The target was 7,8-dihydroneopterin aldolase from Microbacteriaceae.

Target sequence: MRDTIRLVGVRARGHHGVFDHERADGQDFVVDVAVEVDATAASDSDDLAETVHYGVLAEQVVAEIERDPVDLIETLAERIAAAVLTHRAALATEVTVHKPQAPITVPFTDVSITIRRESPVPTDDPTTDDESEPLEEEE

Starting minibinder sequence: SVAYLIKYFRRQMEVYVEEGMDPEDIAYQLEVDLKILDKINIEDYPEDKELYEEVKKLLEEKLKELQ

The two are predicted to dock like this:
Amino acid sequence: MRDTIRLVGVRARGHHGVFDHERADGQDFVVDVAVEVDATAASDSDDLAETVHYGVLAEQVVAEIERDPVDLIETLAERIAAAVLTHRAALATEVTVHKPQAPITVPFTDVSITIRRESPVPTDDPTTDDESEPLEEEE
Amino acid sequence: SVAYLIKYFRRQMEVYVEEGMDPEDIAYQLEVDLKILDKINIEDYPEDKELYEEVKKLLEEKLKELQ
């Protein structure tokens, strides 16, 4: 059984984008995170202040927005989703990155990307796609 | 008691390493996590102080190795 934690509207300044003024000046990004957690893990903690985990997560999301500029907000969303999934109880996440100040020439309110990523369930399944034939270079 | 939260940070560091994150990414996350750890008022939880200092030192030593 899975419960969902939602962080809505985590706001920080980042320098992501392809234009020089975006890199130099930065802009605000807004991030929403939904995290599916194992209800059993929450019960085992015996700590209803498991809500402190969303405080840690929020701080880490801010750090991801602030670090290492990327060209595409999809790349930022992927980086944030990866960070979310390092949390022990996180089974899946949906990450939305909003870029309300995107340099778009027509009037608009917001632009965003949403991705969904699932934790690799601890599995002993040896049939991974990594066992498919690697591409061999021909010289 | 904040023992679970303190152990949470130790486990996070282990996950960063086990998942094969780039050393620069691990170092950055450890700095963030240490800043969050510093917000715990450990004087309110004297029973957890030894664990807190142990885990904080562990993260600091790992961060130093990566820099």

None of these binders was made or tested, so all structures and binding effects are predictions.

The first mutant carried Y4→W in the binder's first helix, where the tyrosine only grazed the target's E50 and H53. The replacement appeared to impair predicted binding, and the starting design remained the current lead. The mutant could not be placed reliably on the target. The larger ring may have been hard to accommodate, but there were no contacts to confirm this.

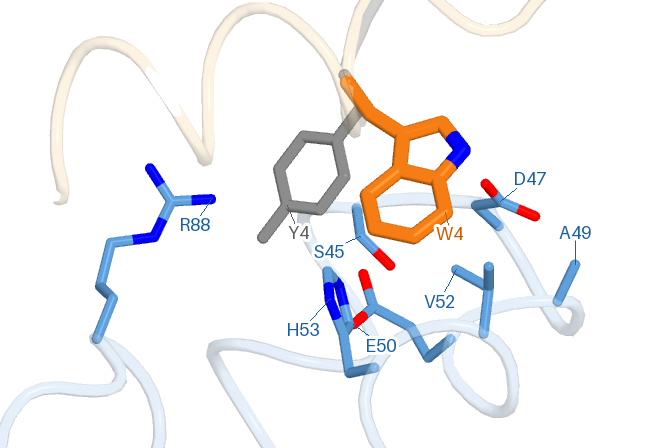
Y4→W overlaid on the starting pose, with the old side chain in gray, the new one in orange, and target residues including E50 and H53 in blue. The close-ups each come from a single predicted structure, whose polar contacts are dashed; the text follows the consensus of the predictions, so the two can differ.

Y16→H and I36→M changed one residue in each helix. Y16 had hydrogen-bonded to the target's Q60 and rested against its T86, while I36 lay against target V56 and E59. Modeled together, the replacements appeared to weaken binding and were dropped. No dependable binding arrangement emerged. Histidine may have been too short to reach target Q60, or methionine too flexible to fit snugly, but their effects could not be separated.

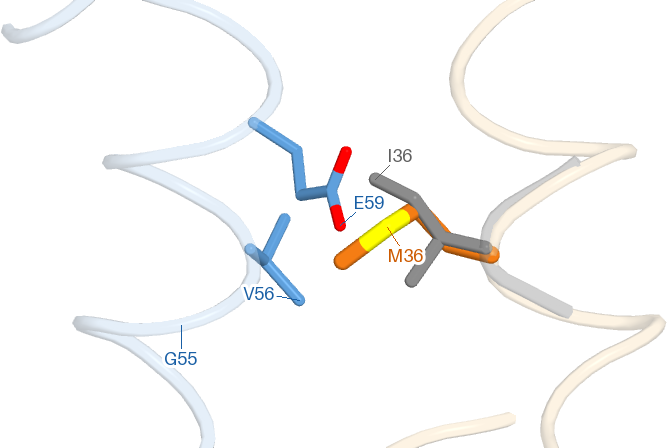
I36→M overlaid on the starting pose beside target V56 and E59.

I36→V trimmed a single carbon from the side chain that met target V56 and E59. The prediction classed this mutant as affinity-reducing, and isoleucine stayed. The mutant's position on the target was uncertain, though a plausible reading is that valine covered less of the nonpolar surface around target V56.

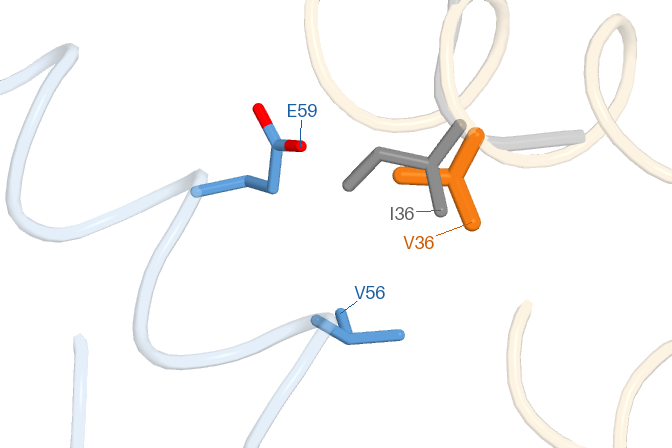
I36→V superimposed on the starting pose, with target V56 and E59.

Q12→L, in the first helix, replaced a glutamine that hydrogen-bonded to target T86 and leaned on target H87. Set against the current lead, the mutant was inferior in predicted binding and was not kept. Its contacts could not be assigned with confidence. Leucine is close to glutamine in size but has no polar group, so loss of the hydrogen bond was a likely cause.

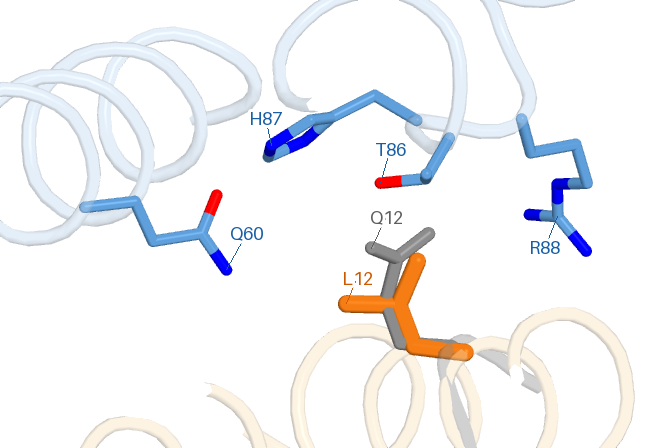
Q12→L overlaid on the starting pose near target T86 and H87.

Y28→F removed a hydroxyl from the second helix, where the tyrosine lay against target A63 and R67 and hydrogen-bonded to the backbone of that alanine. In computed binding, the advantage went to the mutant by a wide margin, and it became the current lead. F28 kept the ring's contacts. Elsewhere, binder Q12 gained hydrogen bonds to the target backbone at T86 and R88, and target Q60 bonded to binder Q29 in place of Y16 and D33. The hydroxyl may have cost more to strip of water than its bond repaid, or its removal may have let the helices settle better.

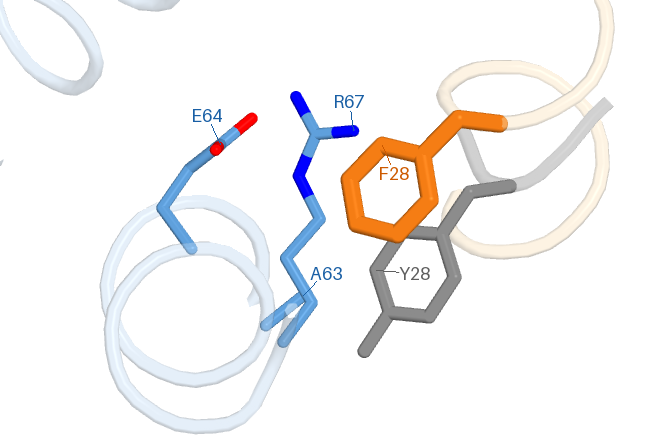
Y28→F beside target A63, E64 and R67.

Q29→R changed the neighboring residue, which had been hydrogen-bonded to target Q60 and E64. It appeared to improve predicted binding greatly, and this mutant, carrying both F28 and R29, became the current lead. The arginine formed a salt bridge with target E64 and reached target A83, while binder Y16 regained its bond to target Q60. Pairing a long, positive side chain with an acidic one probably outweighed any repulsion from the target's nearby R67.

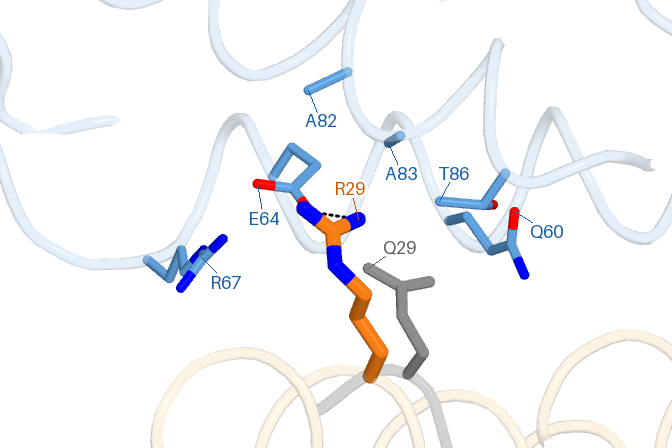
Q29→R among target Q60, E64, R67 and A83.

Q12→S shortened the glutamine that, in the current lead, bonded to target T86 and touched target H87. When modeled, it appeared to impair binding severely and was discarded. Serine made no lasting contact with the target, and binder Y16 lost its bond to target Q60. Polarity alone seemed insufficient here without the length to reach a partner.

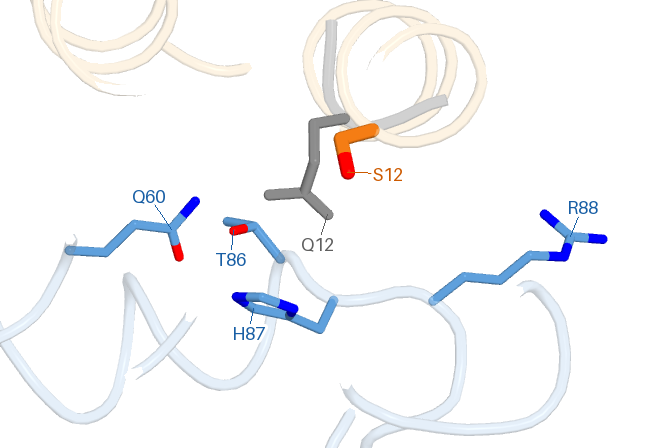
Q12→S with target Q60, T86 and H87.

F28→L exchanged the ring lying on target A63 and R67 for a branched aliphatic group. The mutant was predicted to be strongly affinity-reducing, so F28 stayed. Leucine still touched target R67 but no longer A63, and binder Q12 and V15 lost their contacts with target T86. A broad, flat ring apparently spanned this patch in a way that a smaller hydrophobic side chain could not.

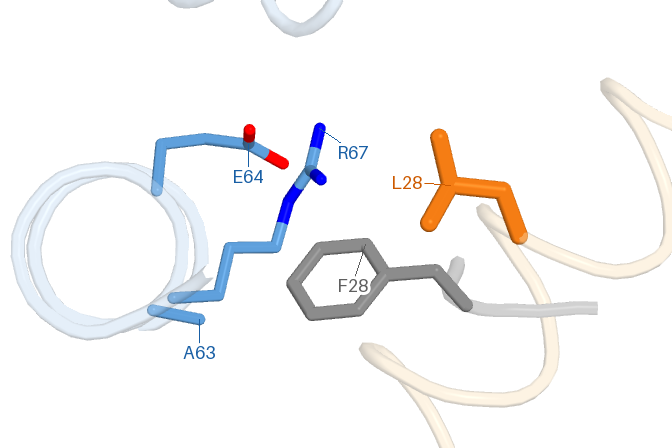
F28→L next to target A63 and R67.

Q12→L and V15→I were combined in the first helix, where Q12 engaged target T86 and H87 and V15 rested on the same threonine. Compared with the current lead, the mutant's computed binding was far inferior, and neither replacement was kept. L12 still touched target H87 but made no hydrogen bond, while I15 reached both T86 and R88 of the target. The missing bond fitted the earlier results at position 12, although the bulkier I15 may have shared the blame.

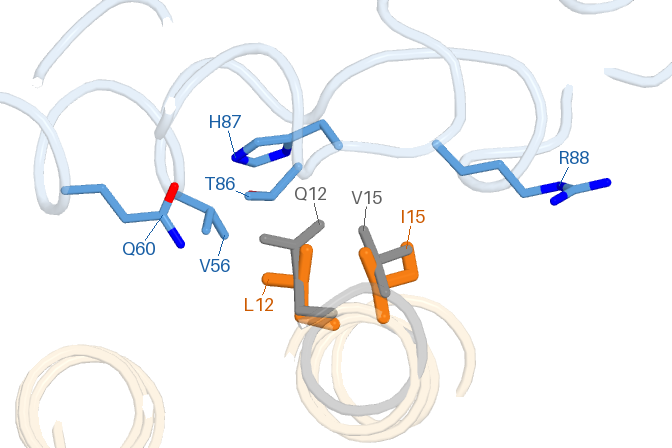
Q12→L and V15→I facing target T86, H87 and R88.

F9→L was paired with R29→Q. F9, in the first helix, sat against target V56, and R29 formed the salt bridge to target E64 and touched target A83. The predicted advantage lay with the current lead, which was retained. L9 preserved the contact with target V56, whereas Q29 merely rested against target Q60. Loss of the salt bridge was the likelier cause, since glutamine and arginine had already been compared on their own at this position.

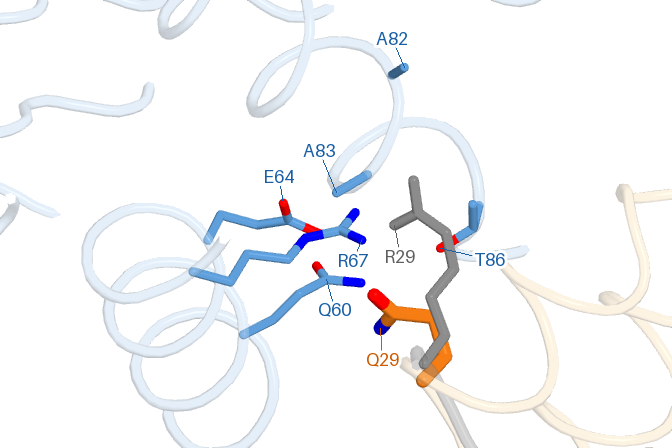
R29→Q with target Q60, E64 and A83.

Y16→T and I36→L altered the tyrosine that met target Q60 and T86 and the isoleucine that now lay against target E59. The pair appeared to impair modeled binding greatly and was set aside. T16 had no stable contact, although L36 touched target V56 and E59. Binder Y8 also left target H87, and binder R11 traded target R88 for D47 and L48. Losing the long tyrosine may have unsettled the first helix, but neither replacement was examined alone.

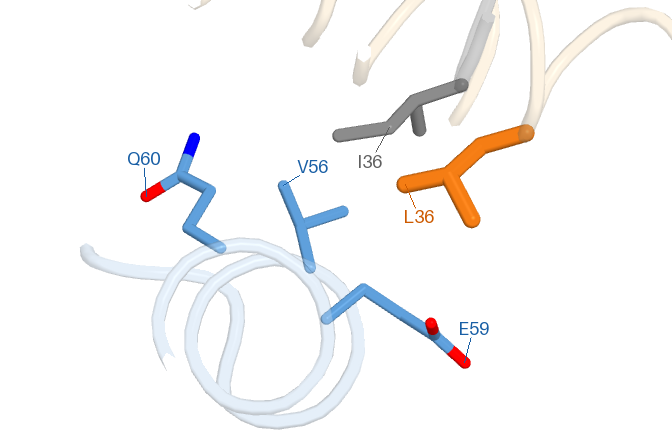
I36→L near target V56, E59 and Q60.

R11→K came together with F28→L. R11, in the first helix, lay against the target's R88 despite their like charges, and F28 covered target A63 and R67. The modeled combination appeared to weaken binding sharply, leaving the current lead in place. K11 found no steady partner, and L28 again touched only target R67. Because F28→L alone had been enough for a large predicted loss, little could be concluded about the lysine.

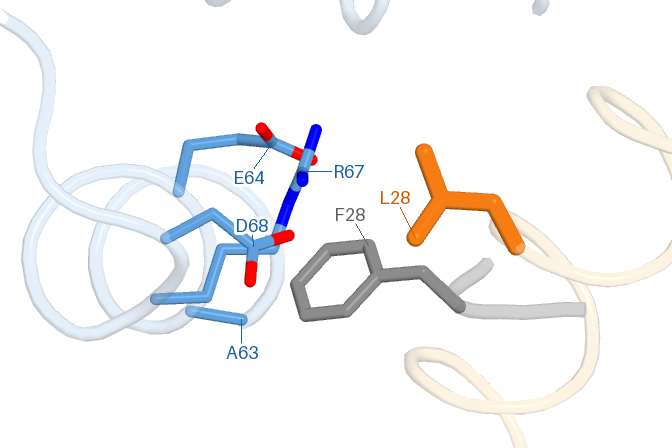
F28→L with target A63, E64, R67 and D68.

R29→D reversed the charge of the residue that paired with target E64 and sat near target R67 and A83. It was classed as strongly affinity-reducing in the prediction and was rejected. No trustworthy pose was obtained. Aspartate would be expected to repel target E64, which suggested that this acidic neighbor mattered more to position 29 than the basic one.

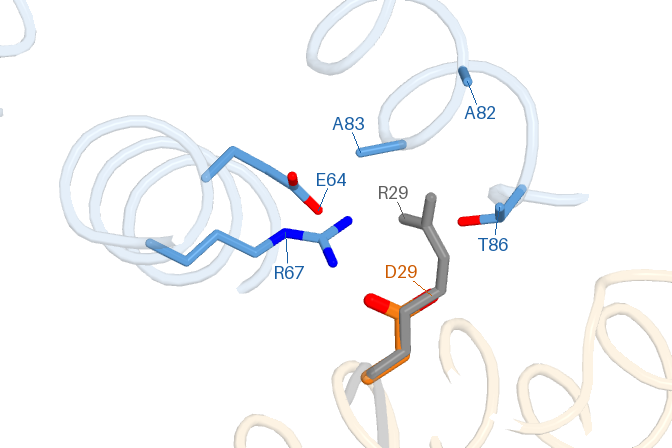
R29→D overlaid on the current lead's pose near target E64, R67 and A83.

F9→L and D33→L replaced the ring touching target V56 and a second-helix aspartate that, in the current lead, hydrogen-bonded to target Q60. Predicted binding was about the same as that of the current lead, which therefore stayed. L9 still met target V56, L33 only brushed target Q60, and binder E18 gained a salt bridge to target R88. Neither the ring nor the aspartate seemed essential, although opposing effects could have canceled.

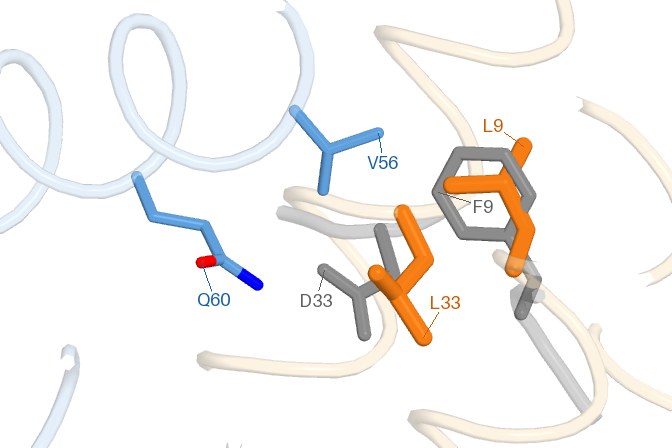
F9→L and D33→L beside target V56 and Q60.

F28→E put a negative charge where the ring had met target A63 and R67. In modeled binding, the current lead held a large advantage and was kept. Although glutamate could in principle pair with target R67, it made no persistent contact, and the binder adopted a different pose. That arginine seemed more useful to position 28 as a surface to lie against than as a charged partner.

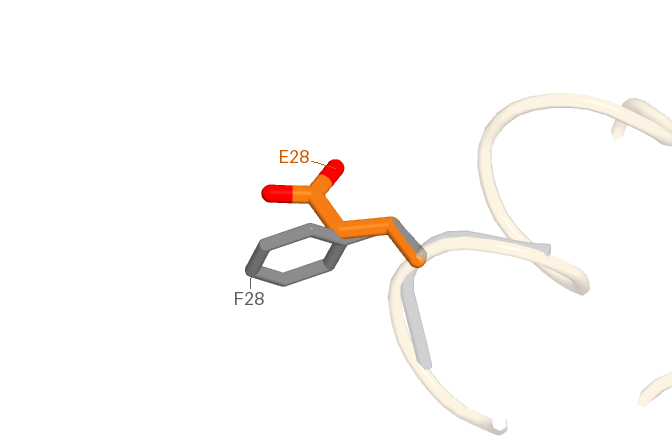
F28→E, with the earlier binder superimposed on the mutant's pose and no target residue close enough to draw.

Y8→F removed the hydroxyl from a first-helix tyrosine that nestled against target H53 and H87, hydrogen-bonding to the backbone of the former and also to the latter. The replacement appeared to impair predicted binding severely, and Y8 was retained. Phenylalanine touched target H53, V56 and H87 but could make neither bond, and binder Q12 lost contact with target H87. Unlike the hydroxyl at position 28, this one probably had partners placed well enough to repay its removal from water.

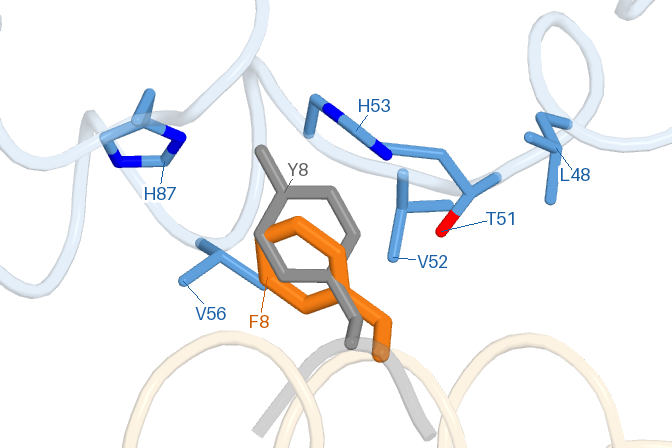
Y8→F among target H53, V56 and H87.

F28→N substituted a small, neutral amide for the ring on target A63 and R67. Once modeled, it appeared to reduce binding greatly and was not carried forward. N28 had no stable contact, and the binder sat differently on the target. Taken with the leucine and glutamate results, this pointed to loss of the aromatic ring as the shared problem.

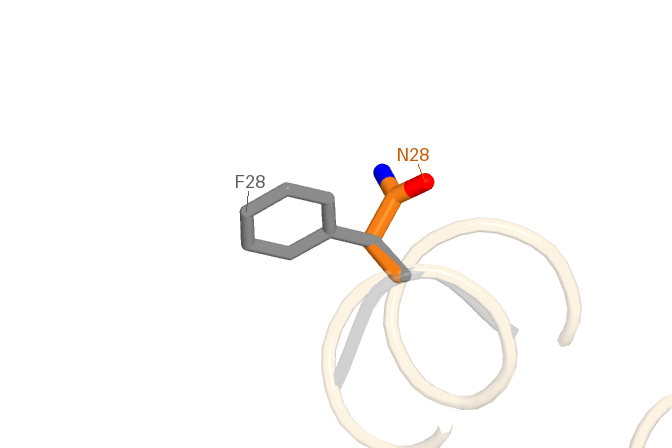
F28→N, with the earlier binder overlaid on the mutant's pose and no target residue within drawing range.

V15→R and V32→K introduced a long, positive side chain into each helix. V15 had rested on target T86, and V32 on target Q60 and A63. The computed classification was strongly affinity-reducing, so both valines stayed. The mutant had no well-defined placement. Arginine may have been repelled by target R88, and lysine may have crowded a close-fitting spot, but neither could be singled out.

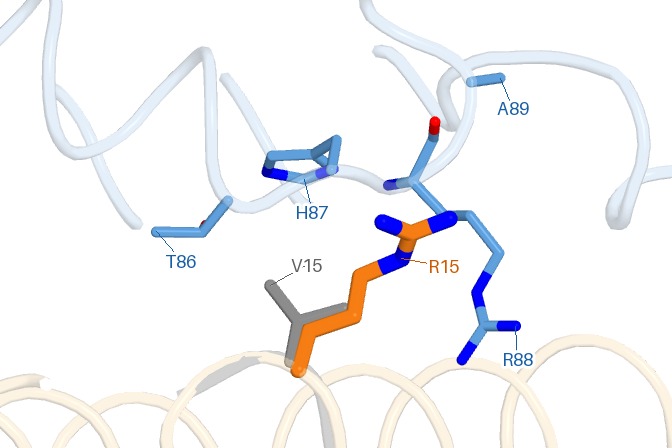
V15→R overlaid on the current lead's pose near target T86, H87 and R88.

F9→L was combined with R11→E, changing the ring on target V56 and the arginine beside target R88. Set against the current lead, the mutant was superior in predicted binding and took its place. L9 kept the contact with target V56, while E11 formed a salt bridge with target R88 and touched target L48. Binder V15 and E18 also engaged target R88, although binder D25 lost its salt bridge to target R67. Turning repulsion into attraction was a plausible explanation, but R11→E was never modeled alone, so the gain belonged to the pair.

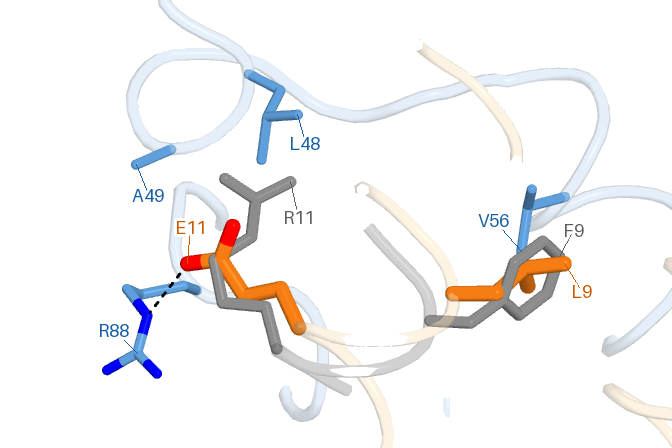
R11→E and F9→L with target L48, V56 and R88.

This mutant was the best design overall, carrying F9→L, R11→E, Y28→F and Q29→R. Its predicted binding was far better than that of the starting design, and its interface was modeled with confidence.

Final sequence: SVAYLIKYLREQMEVYVEEGMDPEDIAFRLEVDLKILDKINIEDYPEDKELYEEVKKLLEEKLKELQ

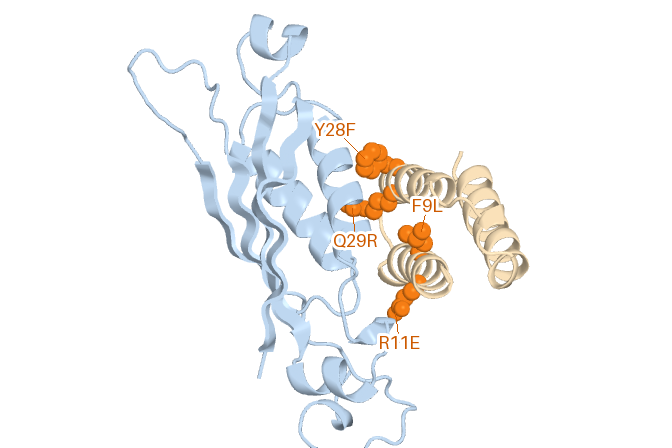
The whole final complex, with the target in pale blue, the binder in pale orange, and the side chains that differ from the start as orange spheres.

On the binder's second helix, the predictions favored phenylalanine at 28 to cover target A63 and R67, and arginine at 29 to pair with target E64. On the first helix, they favored tyrosine at 8 to hydrogen-bond with target H53 and H87, and glutamine at 12, long and polar enough to bond with target T86. Isoleucine at 36, against target V56 and E59, was preferred to the shorter valine.

Less direct evidence, from paired replacements, supported glutamate at 11 opposite target R88, tyrosine at 16 reaching target Q60, and compact valines at 15 and 32. Leucine seemed acceptable at binder positions 9 and 33. The predictions argued against tryptophan at 4, removing the hydroxyl at 8, a short or nonpolar residue at 12, a hydroxyl on the ring or loss of the ring at 28, a negative charge at 29, and long positive side chains at 15 and 32 together.